# A helical minibinder against a Mycoplasma plasmid replication protein

The surface that the binder covered ran from a set of β-strands, across neighbouring loops, to a helix rich in tyrosine. It belonged to a putative plasmid replication protein from Mycoplasma, possibly a single domain of it. All structures and changes in binding described here were computed by a model that assessed predicted interfaces, and none was measured.

Target sequence: MSWQTSKQKEWCVISYPGESEHLDWKERLSKLPFIVKVATIIHDKDLDKNGNLKKLHRHSILCFEKDVDYTTAKTIIKQIFNIELIQPVYSIKKYYQYFTHSNQPNKFQYNSSKIEHLNGFNITEYR

Starting binder, 89 residues: SEELKKMVLSLVNYMGIFGKIKQNDGVFIAFYDMQETLSDVVREEESPEDALKEQKEIYRKYLSEEDQKEFIKLLREAGEDEIADILES

In silico complex, binder last:
Amino acid sequence: MSWQTSKQKEWCVISYPGESEHLDWKERLSKLPFIVKVATIIHDKDLDKNGNLKKLHRHSILCFEKDVDYTTAKTIIKQIFNIELIQPVYSIKKYYQYFTHSNQPNKFQYNSSKIEHLNGFNITEYR
Amino acid sequence: SEELKKMVLSLVNYMGIFGKIKQNDGVFIAFYDMQETLSDVVREEESPEDALKEQKEIYRKYLSEEDQKEFIKLLREAGEDEIADILES
């Protein structure tokens, strides 16, 4: 139960466009009564261990304005992405590097131009 | 269904242990790779048994021997002895 007692600003989620992800997730994000900064990327070229194409999915980092507990983060992220499974982000810079697979050269390399930044997310603000 | 829910909870606890060990590049990579695996288990596109096999490979590939020992210690302290036994096997 260790990380489920965490209280922090930064959380991540994997969602599935064209399947369970809300079609209007960006509108839902914009309608929150508070600002959540988001960095997000679609992975549509990942391969599984057998060399087959993995299901299309989205990686997202959400940065709240204040520390939130797991239950609050889960409720809000479910409203946006329709996903209950979330995790804390232990290093935004390392997870951001994971978006492109720049630190895993044996995986498909996504161009950083594919990363969307919403509500003023700026990677240079994180150490 | 009840057994699956218990296994999902155990895998969530397993993921939480990564936050308790000293942070480094290998730990970050292992954690985020495992996030994708757990997402597949929750969506019932991968069995918990196959997920644990993948987690063992990721755990051994990215964690130093020192981090592996600390991870096992923390798993057992959290009551996840069955997972710890699998990782050590």

The binder met the target mainly through its second helix. Each trial added mutations to the best design so far and was compared with that design.

## The face of helix 2

Trial 1 combined Y32W, D33E and E36K. Binder Y32 had rested on target Y95 and Y98, and D33 had engaged target Y98, Q104 and K107. Binder E36 had touched target I14, hydrogen-bonded to H59 and Y98, and paired with K54. Predicted affinity was essentially unchanged, and the starting design stayed. The tryptophan additionally reached target H59 and F99, while the lysine lost the glutamate's polar bonds and faced the like charge of target K54. Gains and losses may have cancelled.

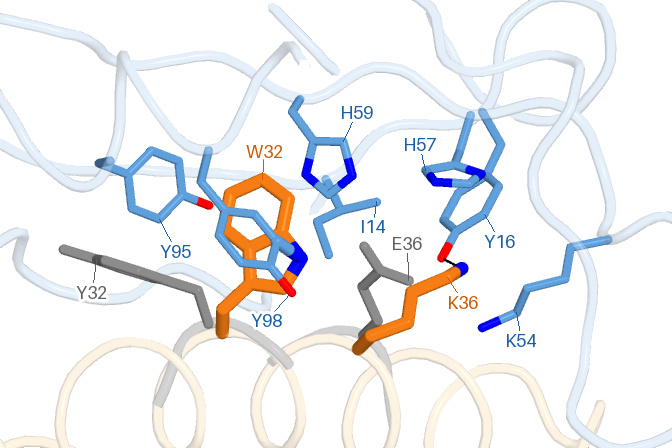
E36K and Y32W near target K54, H59, Y95 and Y98, with old side chains in gray, new ones in orange and target residues in blue. Here and below, any dashes link polar atoms that lie close in one sampled model; only those that persist from model to model count as bonds in the text.

Trial 2 introduced F28Y, S39K and K61R. Binder F28 had lain against target Y90, S91 and K94, S39 had hydrogen-bonded to target Y16, and K61 had no stable partner. The variant was a far poorer predicted binder and was dropped. The model could not place it reliably, so no contacts could be read. An added hydroxyl at 28 or a long lysine at 39 might have been hard to accommodate.

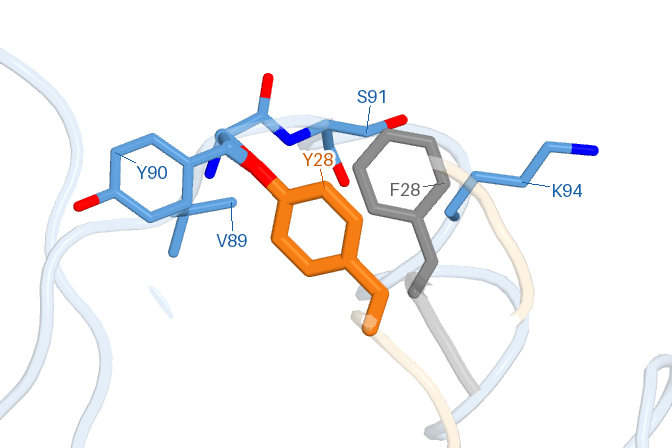
F28Y beside target Y90, S91 and K94.

In trial 3, the mutations were Y32F, D33S and Q35K. Besides the contacts of Y32 and D33 already described, binder Q35 had touched target I14 and Q87 and hydrogen-bonded to Y95. The modelled interface deteriorated sharply, and the set was discarded. The phenylalanine lay on target K94, Y95 and Y98, but the short serine had no lasting contact, and the lysine touched target C12, Q87 and Y95 without a hydrogen bond. Lost polar bonds at 33 and 35 offered a plausible explanation.

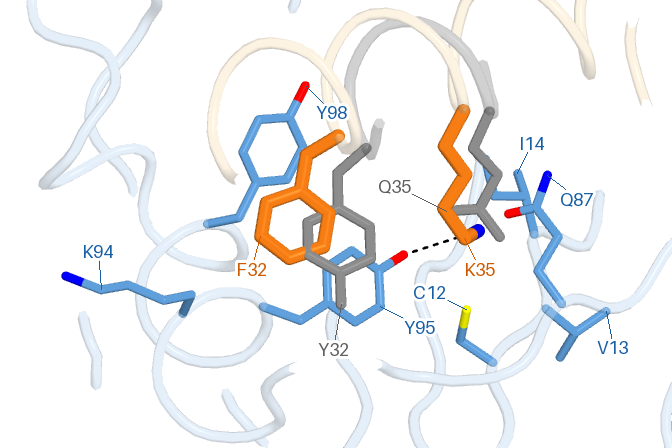
Q35K and Y32F among target C12, I14, Q87, K94, Y95 and Y98.

Trial 4 brought together D25G, Y32F and L38M. Binder D25 had formed a salt bridge with target K94, Y32 had sat on the two target tyrosines, and L38 had touched target L85. Predicted affinity rose greatly, and all three mutations were carried forward. The glycine gave up the salt bridge, the phenylalanine added packing on target K94, and the methionine reached both target L85 and Q87. Elsewhere, binder K20, V42 and Y62 picked up target Y90, L85 and Q104, respectively. Better nonpolar packing may have outweighed the lost charge pair, although no single mutation could be credited. The result also suggested that Y32F alone had not caused the decline in trial 3.

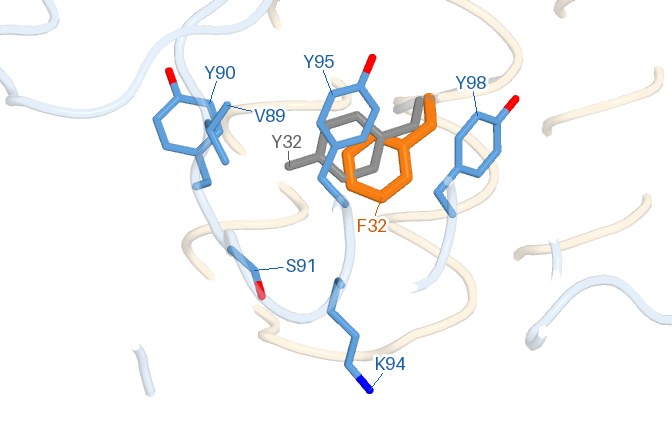
Y32F against target K94, Y95 and Y98.

Trial 5 made the single mutation T37I, at a helix 2 position with no consistent target contact. This design outperformed its parent in silico and became the best design so far. The isoleucine did not contact the target either. Binder E36 regained a contact with target I14 and F31 lost one with target Q87, which did little to explain the gain. Isoleucine suits a helix better than threonine does and may have steadied the binder itself.

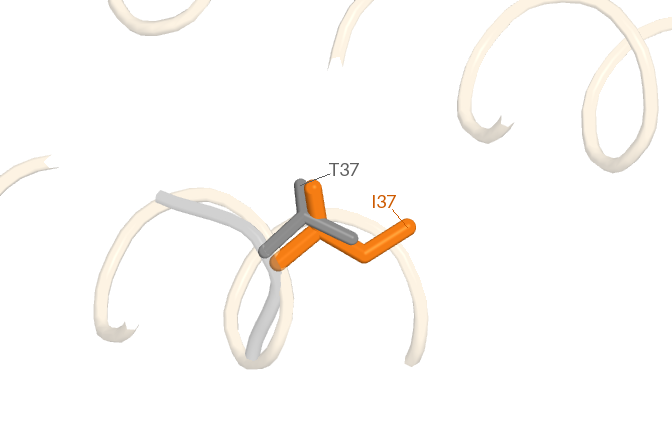
T37I, with no target residue close enough to be drawn.

## The ends and polar edge of helix 2

Trial 6 comprised F28Y, R43P and E46N. Binder F28 had occupied the patch at target Y90, S91 and K94. Binder R43 had packed and hydrogen-bonded with target Y16 and paired with E19, while E46 had only grazed target K49. The predicted effect was strongly negative, and nothing was kept. Again, no trustworthy binding arrangement emerged. Proline may have distorted the end of the helix, but F28Y was also suspect, being common to both trials that ended this way.

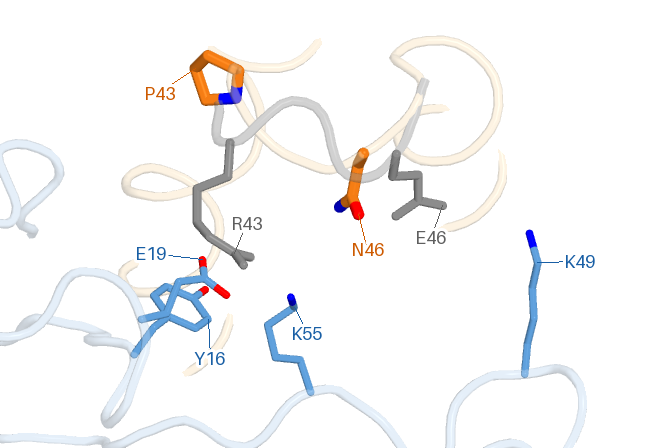
R43P and E46N, laid onto the earlier design's pose, near target Y16, E19, K49 and K55.

Trial 7 isolated D33E, lengthening the binder aspartate that engaged target Y98, Q104 and K107. The predicted effect was negligible, and the aspartate remained. The glutamate lost the hydrogen bond to target Y98 but still packed on it and kept the bonds to Q104 and K107. Either acid appeared able to serve this polar site.

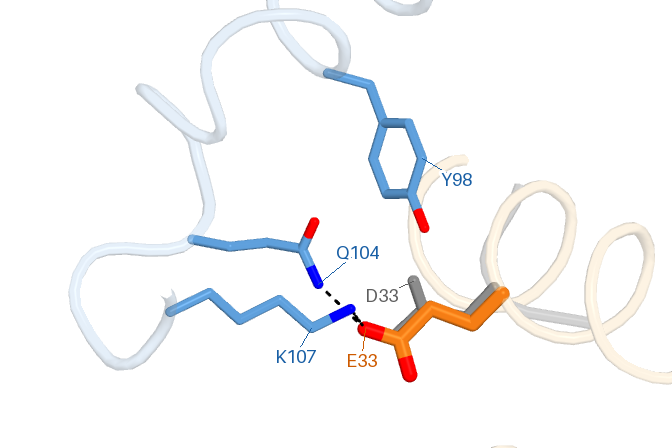
D33E facing target Y98, Q104 and K107.

## Helix 1 and the target's N-terminal region

Trial 8 examined M7I, in helix 1, where the methionine had no regular target partner. The variant performed about as well as its parent in silico and was not adopted. The isoleucine also stayed off the target, and a new contact between binder N13 and target S2 brought no evident benefit.

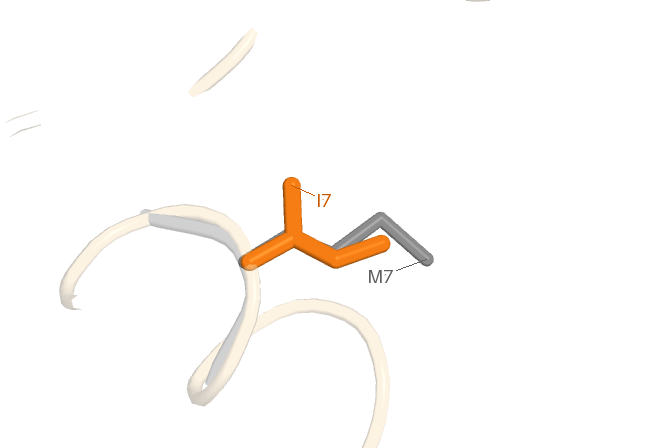
M7I, with no target residue near enough to be shown.

Trial 9 joined L9E, G16N and I29D. Binder L9 had touched target M1, G16 had brushed target Y90, and I29 had rested on target N103 and Q104. Predicted affinity fell steeply, so the mutations were set aside. The glutamate had no stable contact, the asparagine met target S2 and W3, and the aspartate hydrogen-bonded to target Q104. Meanwhile, binder F28 lost target Y90 and D33 lost target Y98. Replacing two hydrophobic residues with acids, and adding bulk at a glycine, may have disturbed the seating of both helices.

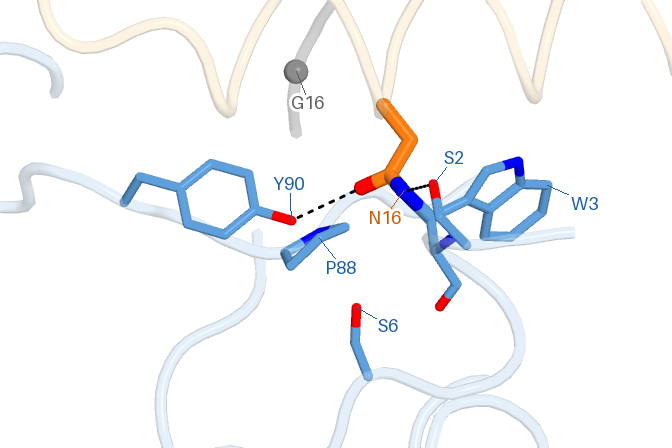
G16N near target S2, W3, P88 and Y90, with the old binder laid onto the new pose.

## The target's Y16 loop and aromatic helix

Trial 10 reversed a charge with R43E. The binder arginine had bonded to target Y16 and E19 while lying near the like charge of K55. The modelled interface neither improved nor deteriorated appreciably, and the arginine stayed. The glutamate retained only the packing on target Y16. With both an acid and a base nearby on the target, the site may have had little preference for either charge.

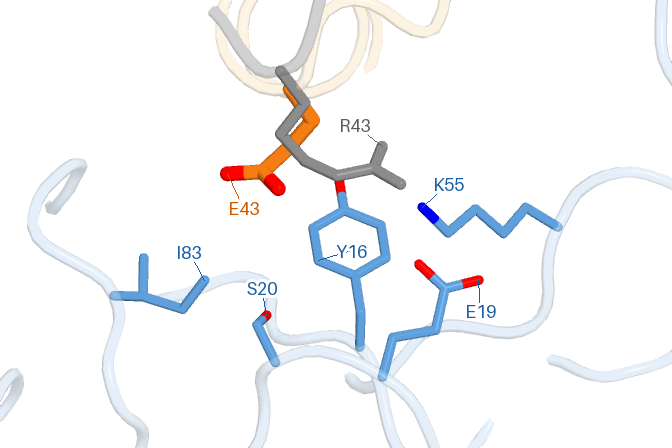
R43E near target Y16, E19 and K55.

Trial 11 paired Q23M with F32I. Binder Q23, in a loop, had scarcely reached target Y90, whereas F32 had covered target K94, Y95 and Y98. The variant underperformed by a wide margin in silico and was abandoned. The methionine only skimmed target K94. The isoleucine kept target Y95 and Y98 but missed K94, and binder D33 no longer packed on target Y98. A branched aliphatic side chain probably filled this site less well than a ring, though Q23M may have contributed.

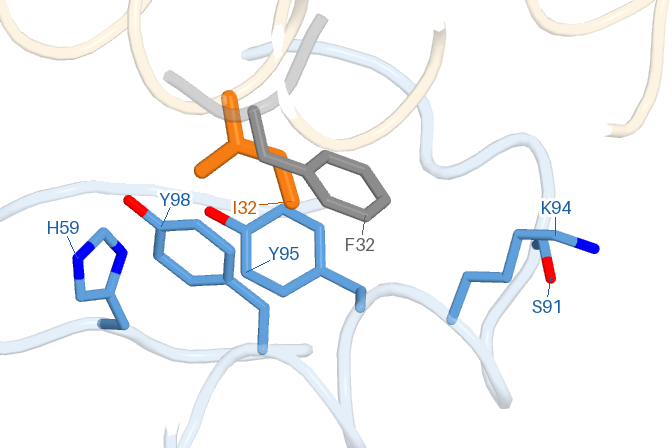
F32I beside target K94, Y95 and Y98.

In trial 12, R43Q placed a neutral amide where the arginine had engaged target Y16 and E19. Predicted affinity held level, and the best design so far was unchanged. Like the glutamate, the glutamine packed on target Y16 without a hydrogen bond or salt bridge, further suggesting that those bonds were dispensable.

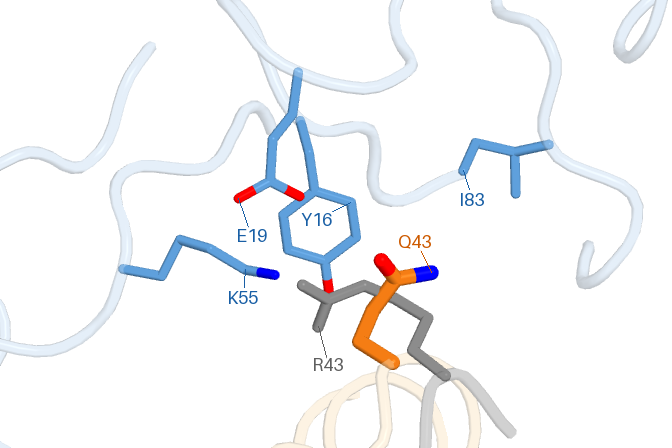
R43Q beside target Y16, E19 and K55.

Trial 13 combined V42A and R43M. Binder V42 had rested on target L85, and R43 had held target Y16 and E19. This was a poorer predicted binder and was not retained. The methionine still packed on target Y16, but the alanine hardly reached target L85. The binder also shifted, its K20 losing target Y90 and its I29 losing target N103 and Q104. Since position 43 had tolerated two other long side chains, the smaller residue at 42 was the likelier cause, though it was never tested alone.

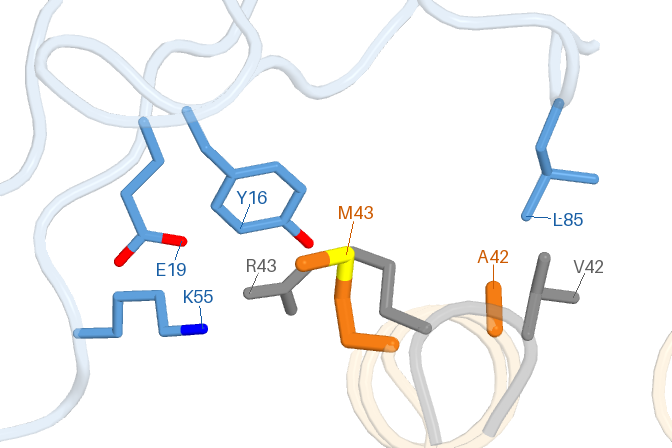
R43M and V42A near target Y16, E19, K55 and L85.

## The target's L85 to Y90 segment and adjoining strand

Trial 14 introduced N13T and F28L. Binder N13 had by then packed on target W3, and F28 on target Y90, S91 and K94. The predicted effect was roughly neutral, and neither mutation was kept. The threonine made only glancing contact with target W3, and the leucine touched only target K94, while binder Q23 gained a hydrogen bond to the backbone of target Y90. A ring at 28 therefore seemed unnecessary, at least in this combination.

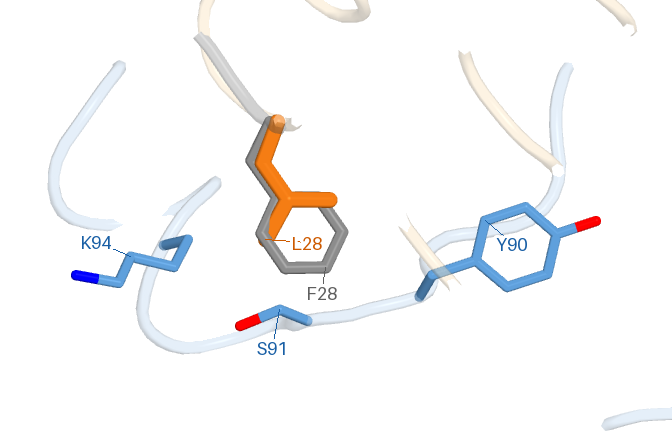
F28L next to target Y90, S91 and K94.

Trial 15 applied L9F and M38L, where binder L9 had touched target M1 and M38 had touched target L85 and Q87. Predicted affinity barely moved, and the pair was left behind. Both new residues packed on target W3. The leucine also kept target L85, although binder V42 lost it. One set of nonpolar contacts had apparently been traded for a comparable one.

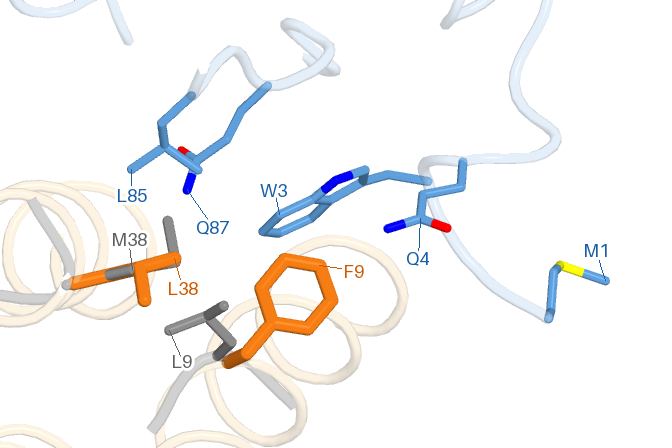
M38L and L9F among target M1, W3, L85 and Q87.

Trial 16 combined L9W and Q35Y. Binder L9 had lain on target M1, and Q35 by this stage touched only target Q87. The modelled interface improved, and both mutations were kept. The tryptophan packed on target L85. The tyrosine lay against target C12, I14, L85, I86 and Q87 and hydrogen-bonded to the backbone of C12, I14 and L85. A ring tipped with a hydroxyl plausibly suited this mixture of nonpolar side chains and accessible backbone, although its share of the gain could not be separated from that of L9W.

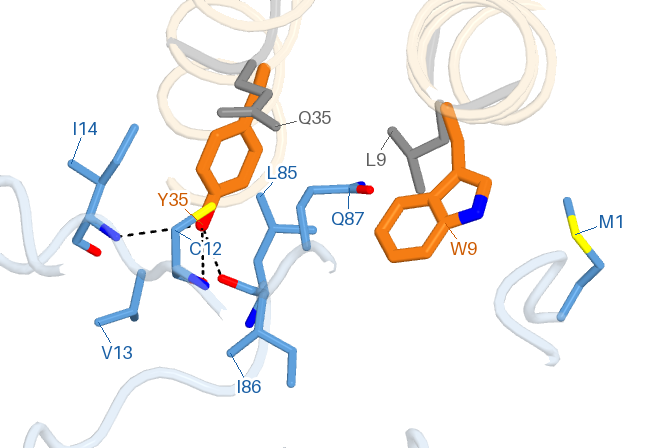
Q35Y and L9W near target C12, I14, L85, I86 and Q87.

## The interface as a whole

The best design overall came from trial 16 and carried L9W, D25G, Y32F, Q35Y, T37I and L38M. It was a far better predicted binder than the starting design, and its interface was modelled with confidence.

Final binder: SEELKKMVWSLVNYMGIFGKIKQNGGVFIAFFDMYEIMSDVVREEESPEDALKEQKEIYRKYLSEEDQKEFIKLLREAGEDEIADILES

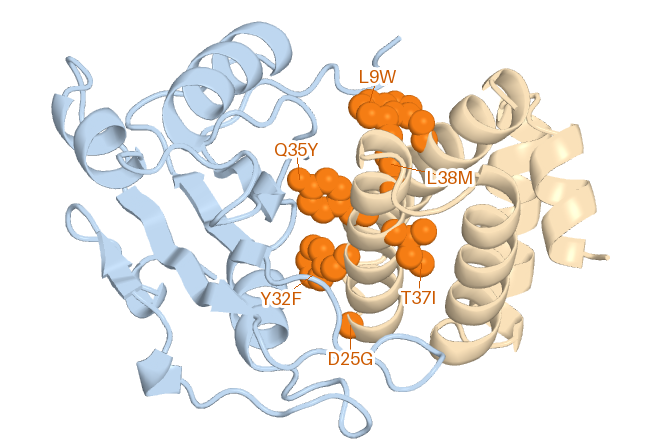
The whole final complex, with the target in pale blue, the binder in pale orange and the side chains that differ from the start as orange spheres.

The predictions favored an interface built on helix 2. Its core was an aromatic residue at binder position 32, phenylalanine in the best design, against target K94, Y95 and Y98, and a tyrosine at 35 reaching the backbone around target I14 and L85. Hydrophobic residues at binder positions 9, 38 and 42 gathered around target L85. Phenylalanine or leucine served at 28, isoleucine at 29 covered target N103 and Q104, and either acid at 33 met target Q104 and K107. Isoleucine was preferred to threonine at 37 despite making no stable target contact, whereas the salt bridges from binder positions 25 and 43 appeared expendable.

The predictions disfavored designs with tyrosine at 28, isoleucine at 32, serine at 33 with lysine at 35, acids at 9 and 29, alanine at 42 or proline at 43. Each was seen only alongside other mutations, so these remained cautions about combinations, with no single residue shown to be responsible.